Target: BON domain-containing protein from Rubinisphaera (possibly a single domain of it).

Target sequence: MSYQVAFASQGREQAASIHRAIRASTGGLIRELNVETQSDRVVVTGKTSSYYHKQLVTRAVLNNIVSEDTLHNNIQVSNRLPR

Starting nanobody, numbered sequentially along the chain: QVQLVESGGGVVQTGDSLMLSCTVSGHTFSNYGAGWFRQTPRKQREFVAAITESGDFTIYGNSVKGRFTVSRDNAKNMVYLRMNSLKPEDTAVYFCAVSASENSISRSAKSYGYWGQGTQVTVSS

This is the structural model for those sequences.
């Protein structure tokens, strides 16, 4: 873990809170879930087989941000779903 | 060429309801979030409402929460703003906007890449 990257305190607690909210909302079904906060955005990545769970991620994040930050929901939904 | 065209503005009385529509053309609209902003001559552009690309989630400005509803119809490339219980302070030019990025939603005007020309809403006492 790089010292310079891991512990920028301005976003750390918000990212952890969002991560917990997502796990609670999705029952832990988002694999490889990562939440990054930056000065003006929240970026969520991960994998799921369910578009419904991707939508639950959006709800969880929007309930936990009140700033002008932009949410980027980059959760990947499985290729096994019908087109 | 992307075009956004608002309609449905007009002059109404305090307490009235009004529906604004925005037609989006020249764009793969269904992958992008959309929003509504408003502008008065004396203030910076104010966030009104935004909606995700799927239409399942919405966010609102504090001054309109509980009175306004944003919705979308992706088959028709339309965004709507239903405004209930209108007040004189809702008087403004209303703009629809489409997000600059796929899969994103924001209260910030800088996150929107395409804008309409606006429609005037005037609420009389």
């Amino acid at each position: 873990m790089s010292y310079q990257v891991a512990f920028a305190s301005q976003g750390r607690e918000q990212a952890a809170s969002i991560h917990r909210a997502i796990r609670a909302s999705t029952g832990g079904l988002i694999r490889e879930l990562n939440v990054e906060t930056q000065s003006d955005r929240v970026v969520v990545t991960g994998k799921t087989s369910s578009y419904y769970h991707k939508q639950l991620v959006t709800r969880a994040v929007l309930n936990n941000i009140v700033s002008e930050d932009t949410l980027h929901n980059n959760i990947q939904v499985s290729n096994r779903l019908p087109r | 060429q992307v075009q956004l065209v608002e309609s449905g503005g007009g002059v109404v009385q305090t307490g009235d309801s009004l529906m604004l529509s925005c037609t989006v053309s020249g764009h793969t609209f269904s992958n992008y979030g959309a929003g509504w902003f408003r502008q008065t001559p004396r203030k910076q552009r104010e966030f009104v409402a935004a909606i995700t690309e799927s239409g399942d989630f919405t966010i609102y400005g504090n001054s309109v929460k509980g009175r306004f509803t944003v919705s979308r119809d992706n088959a028709k490339n339309m965004v709507y703003l239903r405004m209930n219980s209108l007040k004189p302070e809702d008087t403004a030019v209303y703009f629809c906007a489409v997000s600059a990025s796929e899969n994103s939603i924001s209260r910030s005007a800088k996150s929107y890449g395409y804008w309409g020309q606006g429609t005037q809403v005037t609420v009389s006492s």

All structures and binding outcomes here come from computation, not measurement.

## Design 1

Problem: Binder F57, in CDR2, rests against target helix residues Q55, T58 and R59. In CDR3, S101 grazes target H72, and R107 grazes target S67 and E68. What do F57V, S101P and R107L do?

Solution: Predicted binding is greatly reduced, and no reliable pose emerges. Valine may cover too little helix, or proline may distort CDR3; the effects cannot be separated.

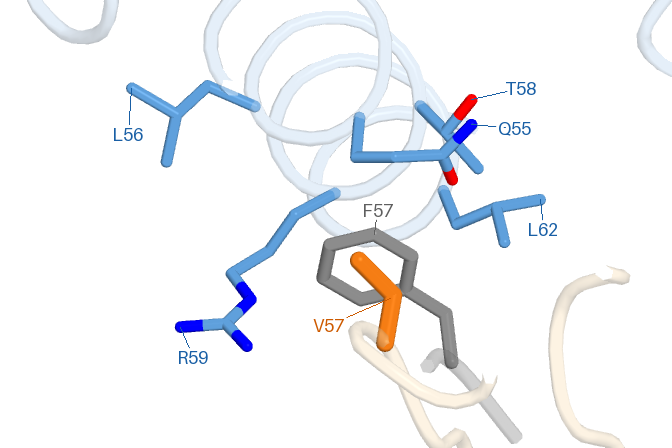
F57V beside target Q55, T58, R59 and L62, with the old side chain gray, the new one orange and target residues blue. Only one of the repeated predictions is pictured each time, with dashes for its possible hydrogen bonds; the text follows the consensus of the predictions, so the two can differ.

## Design 2

Problem: Binder S104, in CDR3, lies against H72 on a target strand. What happens with S104Y alone?

Solution: The design is far inferior by the score, and its placement is uncertain. An aromatic ring probably needs more room than this position offers.

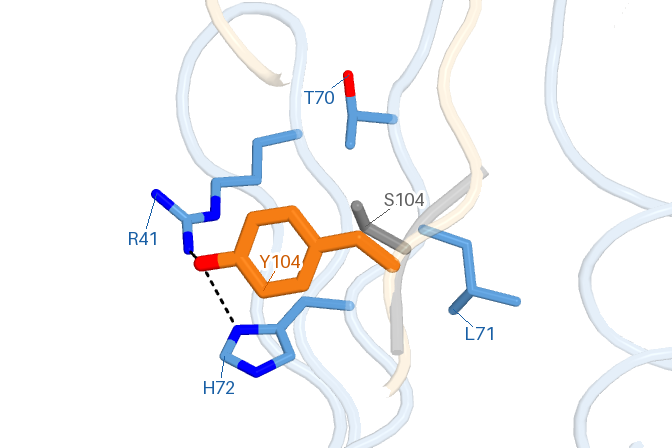
S104Y with target R41, T70, L71 and H72.

## Design 3

Problem: Binder S101 only brushes target H72. How does S101N fare?

Solution: Predicted binding is essentially unchanged, so the starting design remains the incumbent. The longer asparagine does pack against H72, but this peripheral contact seems to be worth little.

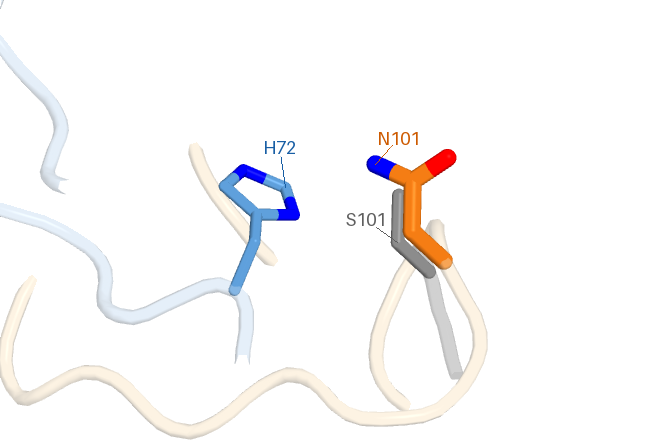
S101N beside target H72.

## Design 4

Problem: Binder I59, in CDR2, packs against L62 on the target helix. What follows from I59V?

Solution: Predicted binding is improved, and this design becomes the incumbent. Valine only skims L62, but binder F57 now reaches that leucine. Binder D56 gains a backbone hydrogen bond to target Q55, and binder S106 bonds to the backbone of target D69. The shorter side chain may let the loops settle differently.

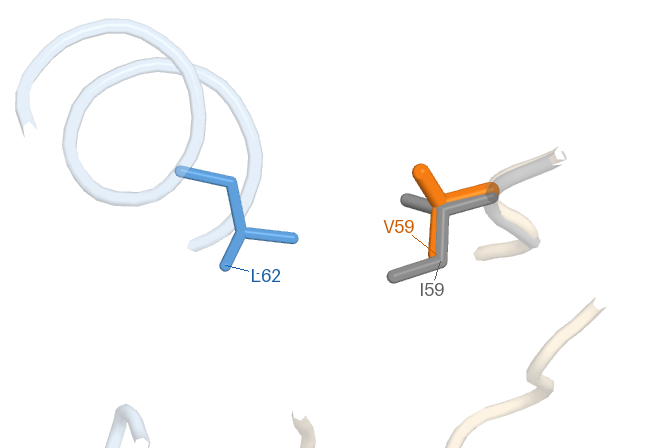
I59V near target L62, with the old binder laid onto the new pose.

## Design 5

Problem: Binder D56 touches target Q55 and makes a backbone hydrogen bond to it, while binder N103 pairs backbone to backbone with target N73. What is the effect of D56E with N103K?

Solution: The design is inferior to the incumbent by the score. Both new residues keep the old contacts, so these do not explain the decline. One possibility is that lysine's positive charge sits poorly near target K54.

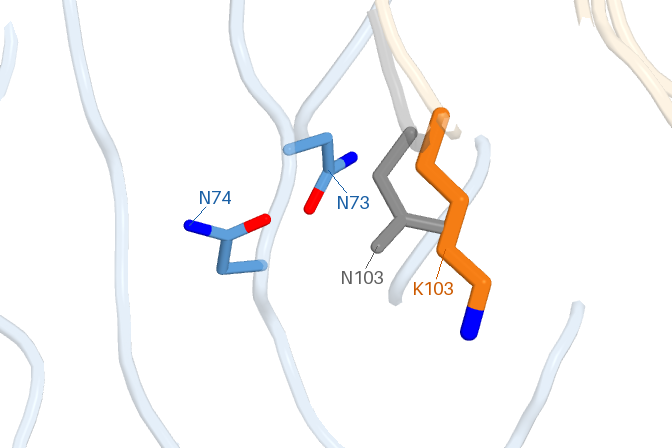
N103K with target N73 and N74.

## Design 6

Problem: In the incumbent, binder F57 covers target T58, R59 and L62, and binder S104 meets target H72. How do F57V and S104L perform together?

Solution: Predicted binding is sharply reduced, with no dependable pose. Leucine may crowd the strand, as tyrosine seemed to, but valine could also be responsible by giving up helix contact.

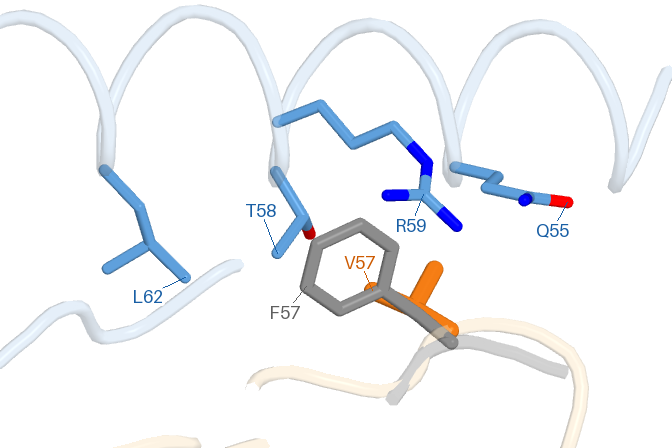
F57V facing target Q55, T58, R59 and L62.

## Design 7

Problem: Binder E53, in CDR2, has no lasting contact with the target. What does E53Y change?

Solution: By the score, it is inferior to the incumbent. Tyrosine makes only glancing contact with target K54. The glutamate may have offered a longer-range attraction to that lysine, which a neutral ring cannot replace.

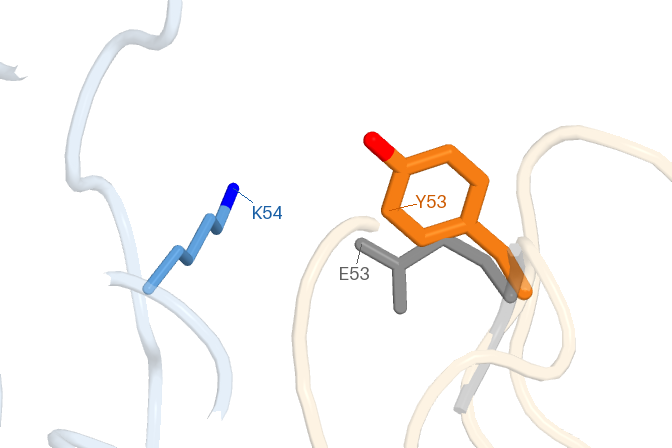
E53Y near target K54.

## Design 8

Problem: Binder E102 brushes target H72. Binder I105 packs against target L62 and L71 and pairs with the L71 backbone. What comes of E102F and I105E?

Solution: Predicted binding is heavily reduced, and the binder finds no convincing placement. Putting a charge between two leucines is the likelier cause, since burying a carboxylate is costly, although E102F may contribute.

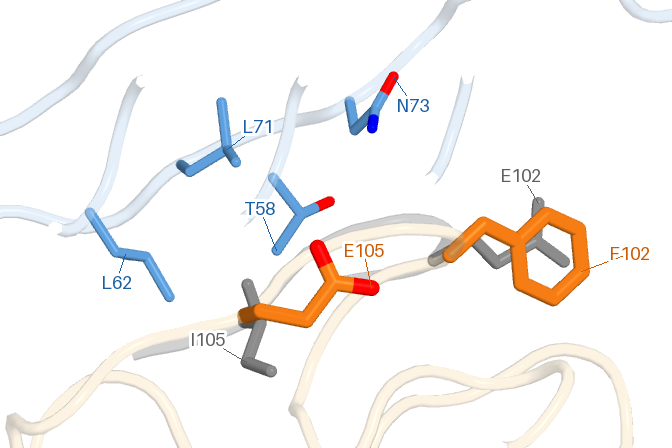
I105E and E102F with target T58, L62, L71 and N73.

## Design 9

Problem: Binder N103 pairs with the backbone of target N73. Binder S106 hydrogen-bonds to the target D69 backbone and touches target T70, while binder S111 packs against and hydrogen-bonds to T70. What do N103D, S106A and S111A yield?

Solution: This design is far inferior by the score and lacks a trustworthy pose. The alanines remove two hydroxyls, plausibly loosening CDR3 from the strand, though the new charge at 103 could also matter.

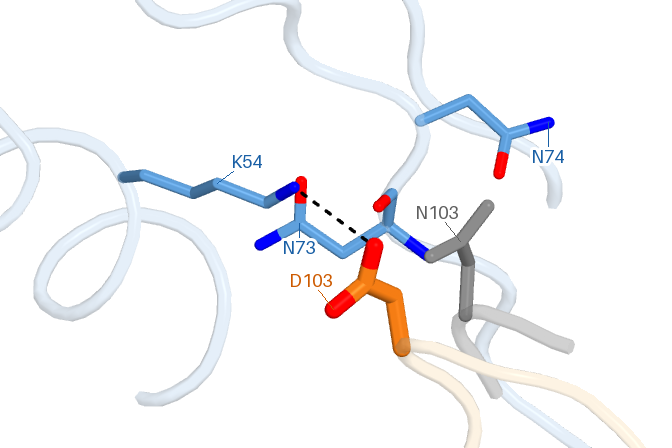
N103D with target K54, N73 and N74.

## Design 10

Problem: Binder V59 lightly touches target L62, and binder S104 sits against target H72. Where do V59G and S104F lead?

Solution: They lead to much reduced predicted binding and an unresolved pose. Phenylalanine probably shares tyrosine's difficulty at 104, while glycine removes a hydrophobic contact and may make CDR2 floppier.

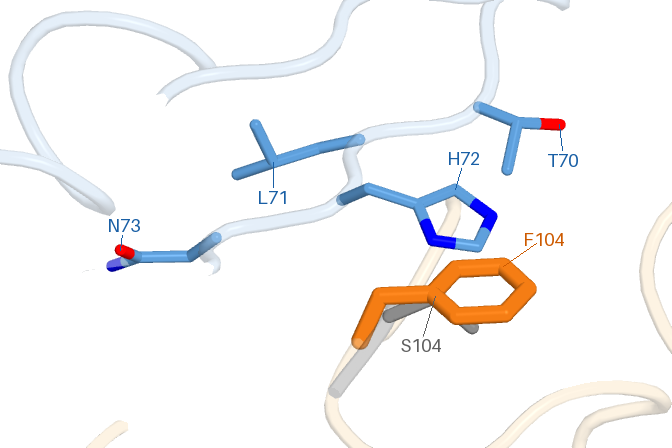
S104F alongside target T70, L71, H72 and N73.

## Design 11

Problem: Binder S104 contacts target H72, and binder S106 contacts target T70 and bonds to the D69 backbone. Binder R107 lies against target S67 and hydrogen-bonds to the backbones of target L62 and I65. What about S104F, S106P and R107F?

Solution: By the score the result is far inferior, and no pose is well supported. Any of the three could be responsible: 104 again carries a ring, and neither proline nor phenylalanine can supply the side-chain hydrogen bonds of the residue it replaces.

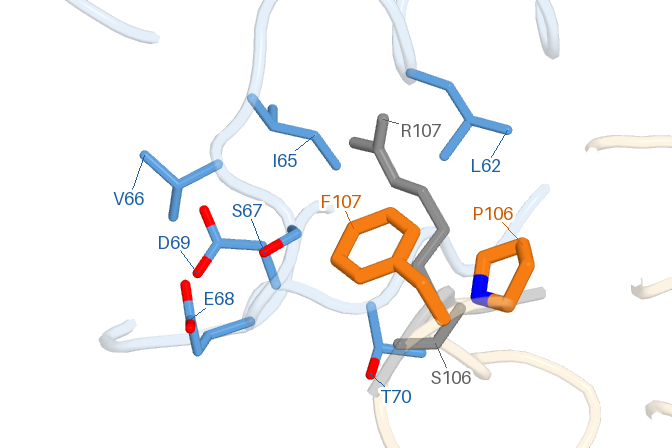
R107F and S106P with target L62 and I65 through T70, the variant laid onto the earlier design's pose.

## Design 12

Problem: Binder F57 packs against target T58, R59 and L62, binder V59 skims L62, and binder G113 has no stable target contact. How do F57N, V59I and G113A compare with the incumbent?

Solution: The design is superior by the score and becomes the incumbent, keeping all three substitutions. N57 still packs against T58 and R59, and adds hydrogen bonds to R59 and the target Q55 backbone. The restored I59 packs against L62, while A113 stays clear of the target.

Binder D56, S106 and R107 lose their bonds involving target Q55, D69 and L62, respectively. Asparagine may compensate by suiting this polar stretch of helix, but no substitution can be credited alone.

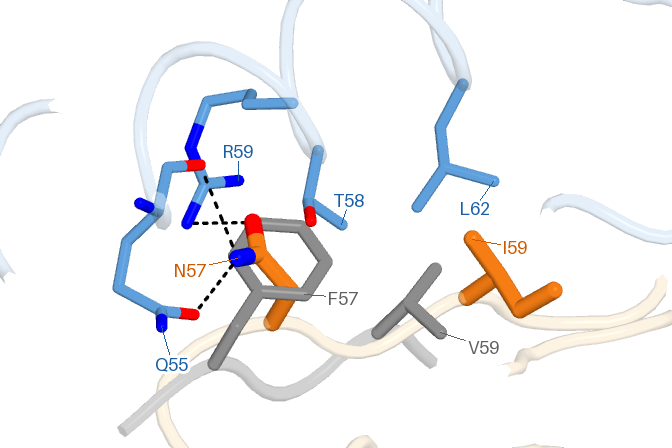
F57N and V59I against target Q55, T58, R59 and L62.

## Design 13

Problem: Binder N103 pairs with the target N73 backbone, and its neighbor S104 rests on target H72. What results from N103S with S104T?

Solution: Predicted binding is greatly improved, and both substitutions pass into the new incumbent. S103 keeps the backbone pairing, packs against N73 and hydrogen-bonds to target K54. T104 adds a hydrogen bond to H72 while still packing against it.

Binder S106 and R107 now both bond to the target D69 backbone, although binder N57 loses its bond to target R59. Small hydroxyl side chains seem to let CDR3 lie snugly along the strand, and threonine generally favors an extended backbone. Their separate contributions are unknown.

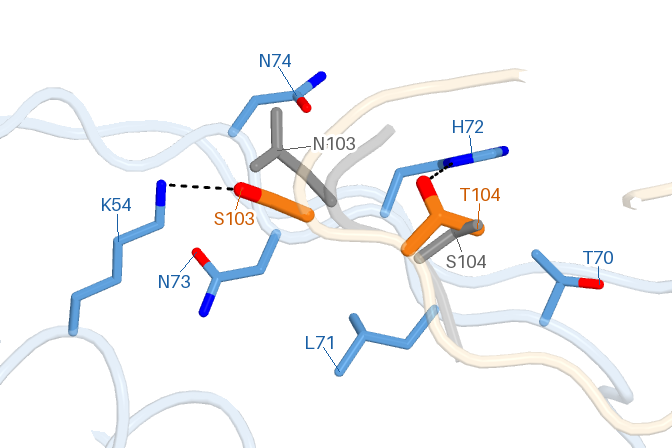
N103S and S104T with target K54 and T70 through N74.

## Design 14

Problem: Binder N57 bonds to the target Q55 backbone and packs against the helix. Binder S103 bonds to target K54 and N73, and binder S106 to target D69 and T70. What is the outcome of N57Q, S103T and S106H?

Solution: The design is far inferior by the score, with no credible pose. All three side chains remain polar but grow, so the existing hydrogen bonds may depend on a close fit at one or more of these sites.

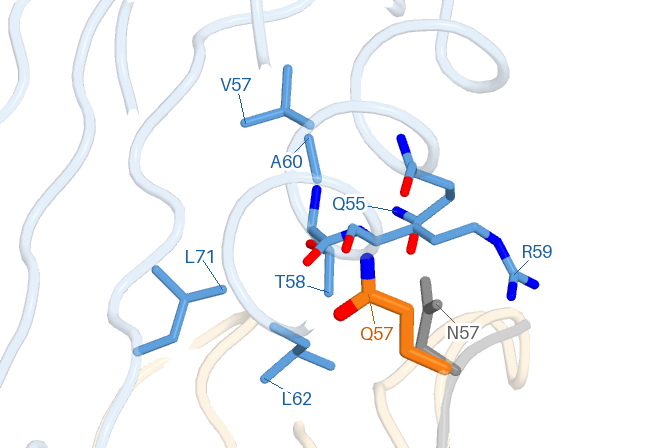
N57Q near target Q55, T58, R59 and L62, the variant laid onto the earlier design's pose.

## Design 15

Problem: Binder S54 hydrogen-bonds to target Q55, and binder T104 bonds to and packs against target H72. What do S54D and T104K bring?

Solution: Predicted binding is strongly reduced. D54 still touches Q55, and K104 lies across target T70 and H72, but both hydrogen bonds are gone. Simple contact apparently does not replace these well-placed hydroxyls.

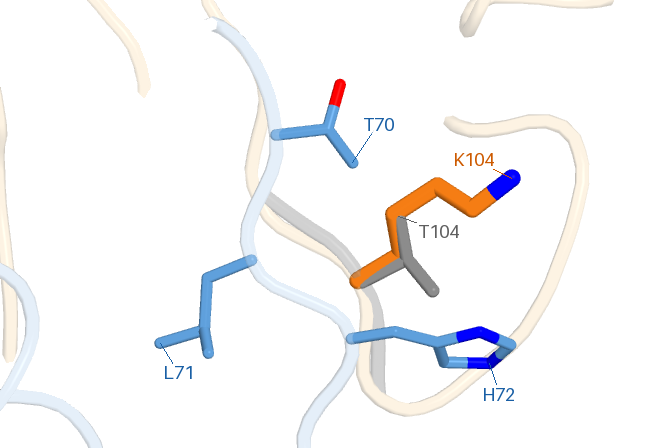
T104K with target T70, L71 and H72.

## Design 16

Problem: Binder D56 packs against target Q55, binder S103 bonds to target K54 and N73, and binder S108 grazes target D69 and T70. How do D56G, S103L and S108N turn out?

Solution: The design is far inferior to the incumbent by the score. G56 makes a backbone hydrogen bond to target R59, and N108 packs against D69. However, L103 loses both of serine's bonds and only brushes target T70, L71 and H72, while binder T104 stops packing against H72. CDR3 seems to have shifted on the strand, plausibly because of the leucine.

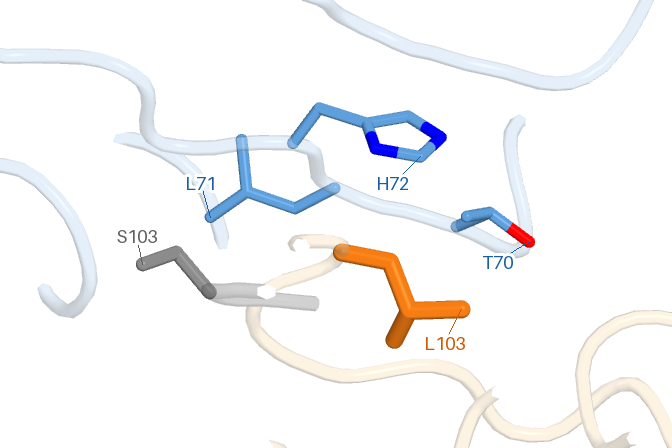
S103L near target T70, L71 and H72, with the old binder laid onto the new pose.

## What the predictions favor

Design 13 is the best overall, far superior to the start by the score and with a confidently modelled interface. It carries F57N, N103S, S104T and G113A, with position 59 back to isoleucine.

Final sequence: QVQLVESGGGVVQTGDSLMLSCTVSGHTFSNYGAGWFRQTPRKQREFVAAITESGDNTIYGNSVKGRFTVSRDNAKNMVYLRMNSLKPEDTAVYFCAVSASESTISRSAKSYAYWGQGTQVTVSS

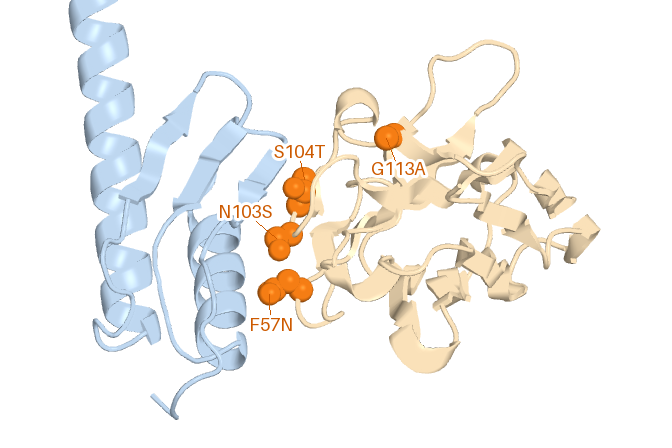
The final complex, with the target pale blue, the binder pale orange and side chains that differ from the start as orange spheres.

The predictions favor a CDR3 that runs along the target strand, with the backbones of binder 103, 105 and 107 pairing with target N73, L71 and D69. Small hydroxyl side chains suit this surface: binder S103 reaches target K54, T104 meets H72, and S106 and S111 bond to T70. Binder I105 supplies a hydrophobic side chain between target L62 and L71.

On the target helix, they favor compact polar residues in CDR2, with binder S54 and D56 at target Q55 and binder N57 across Q55, T58, R59 and L62. Binder 59 suits isoleucine or valine, beside target L62.

The clearest thing to avoid is bulk at binder 104, and replacing E53 with tyrosine also reduces predicted binding. Evidence from combined substitutions, which is less certain, argues against charge at 105, long side chains at 103, valine at 57 and loss of the serines at 54, 106 and 111.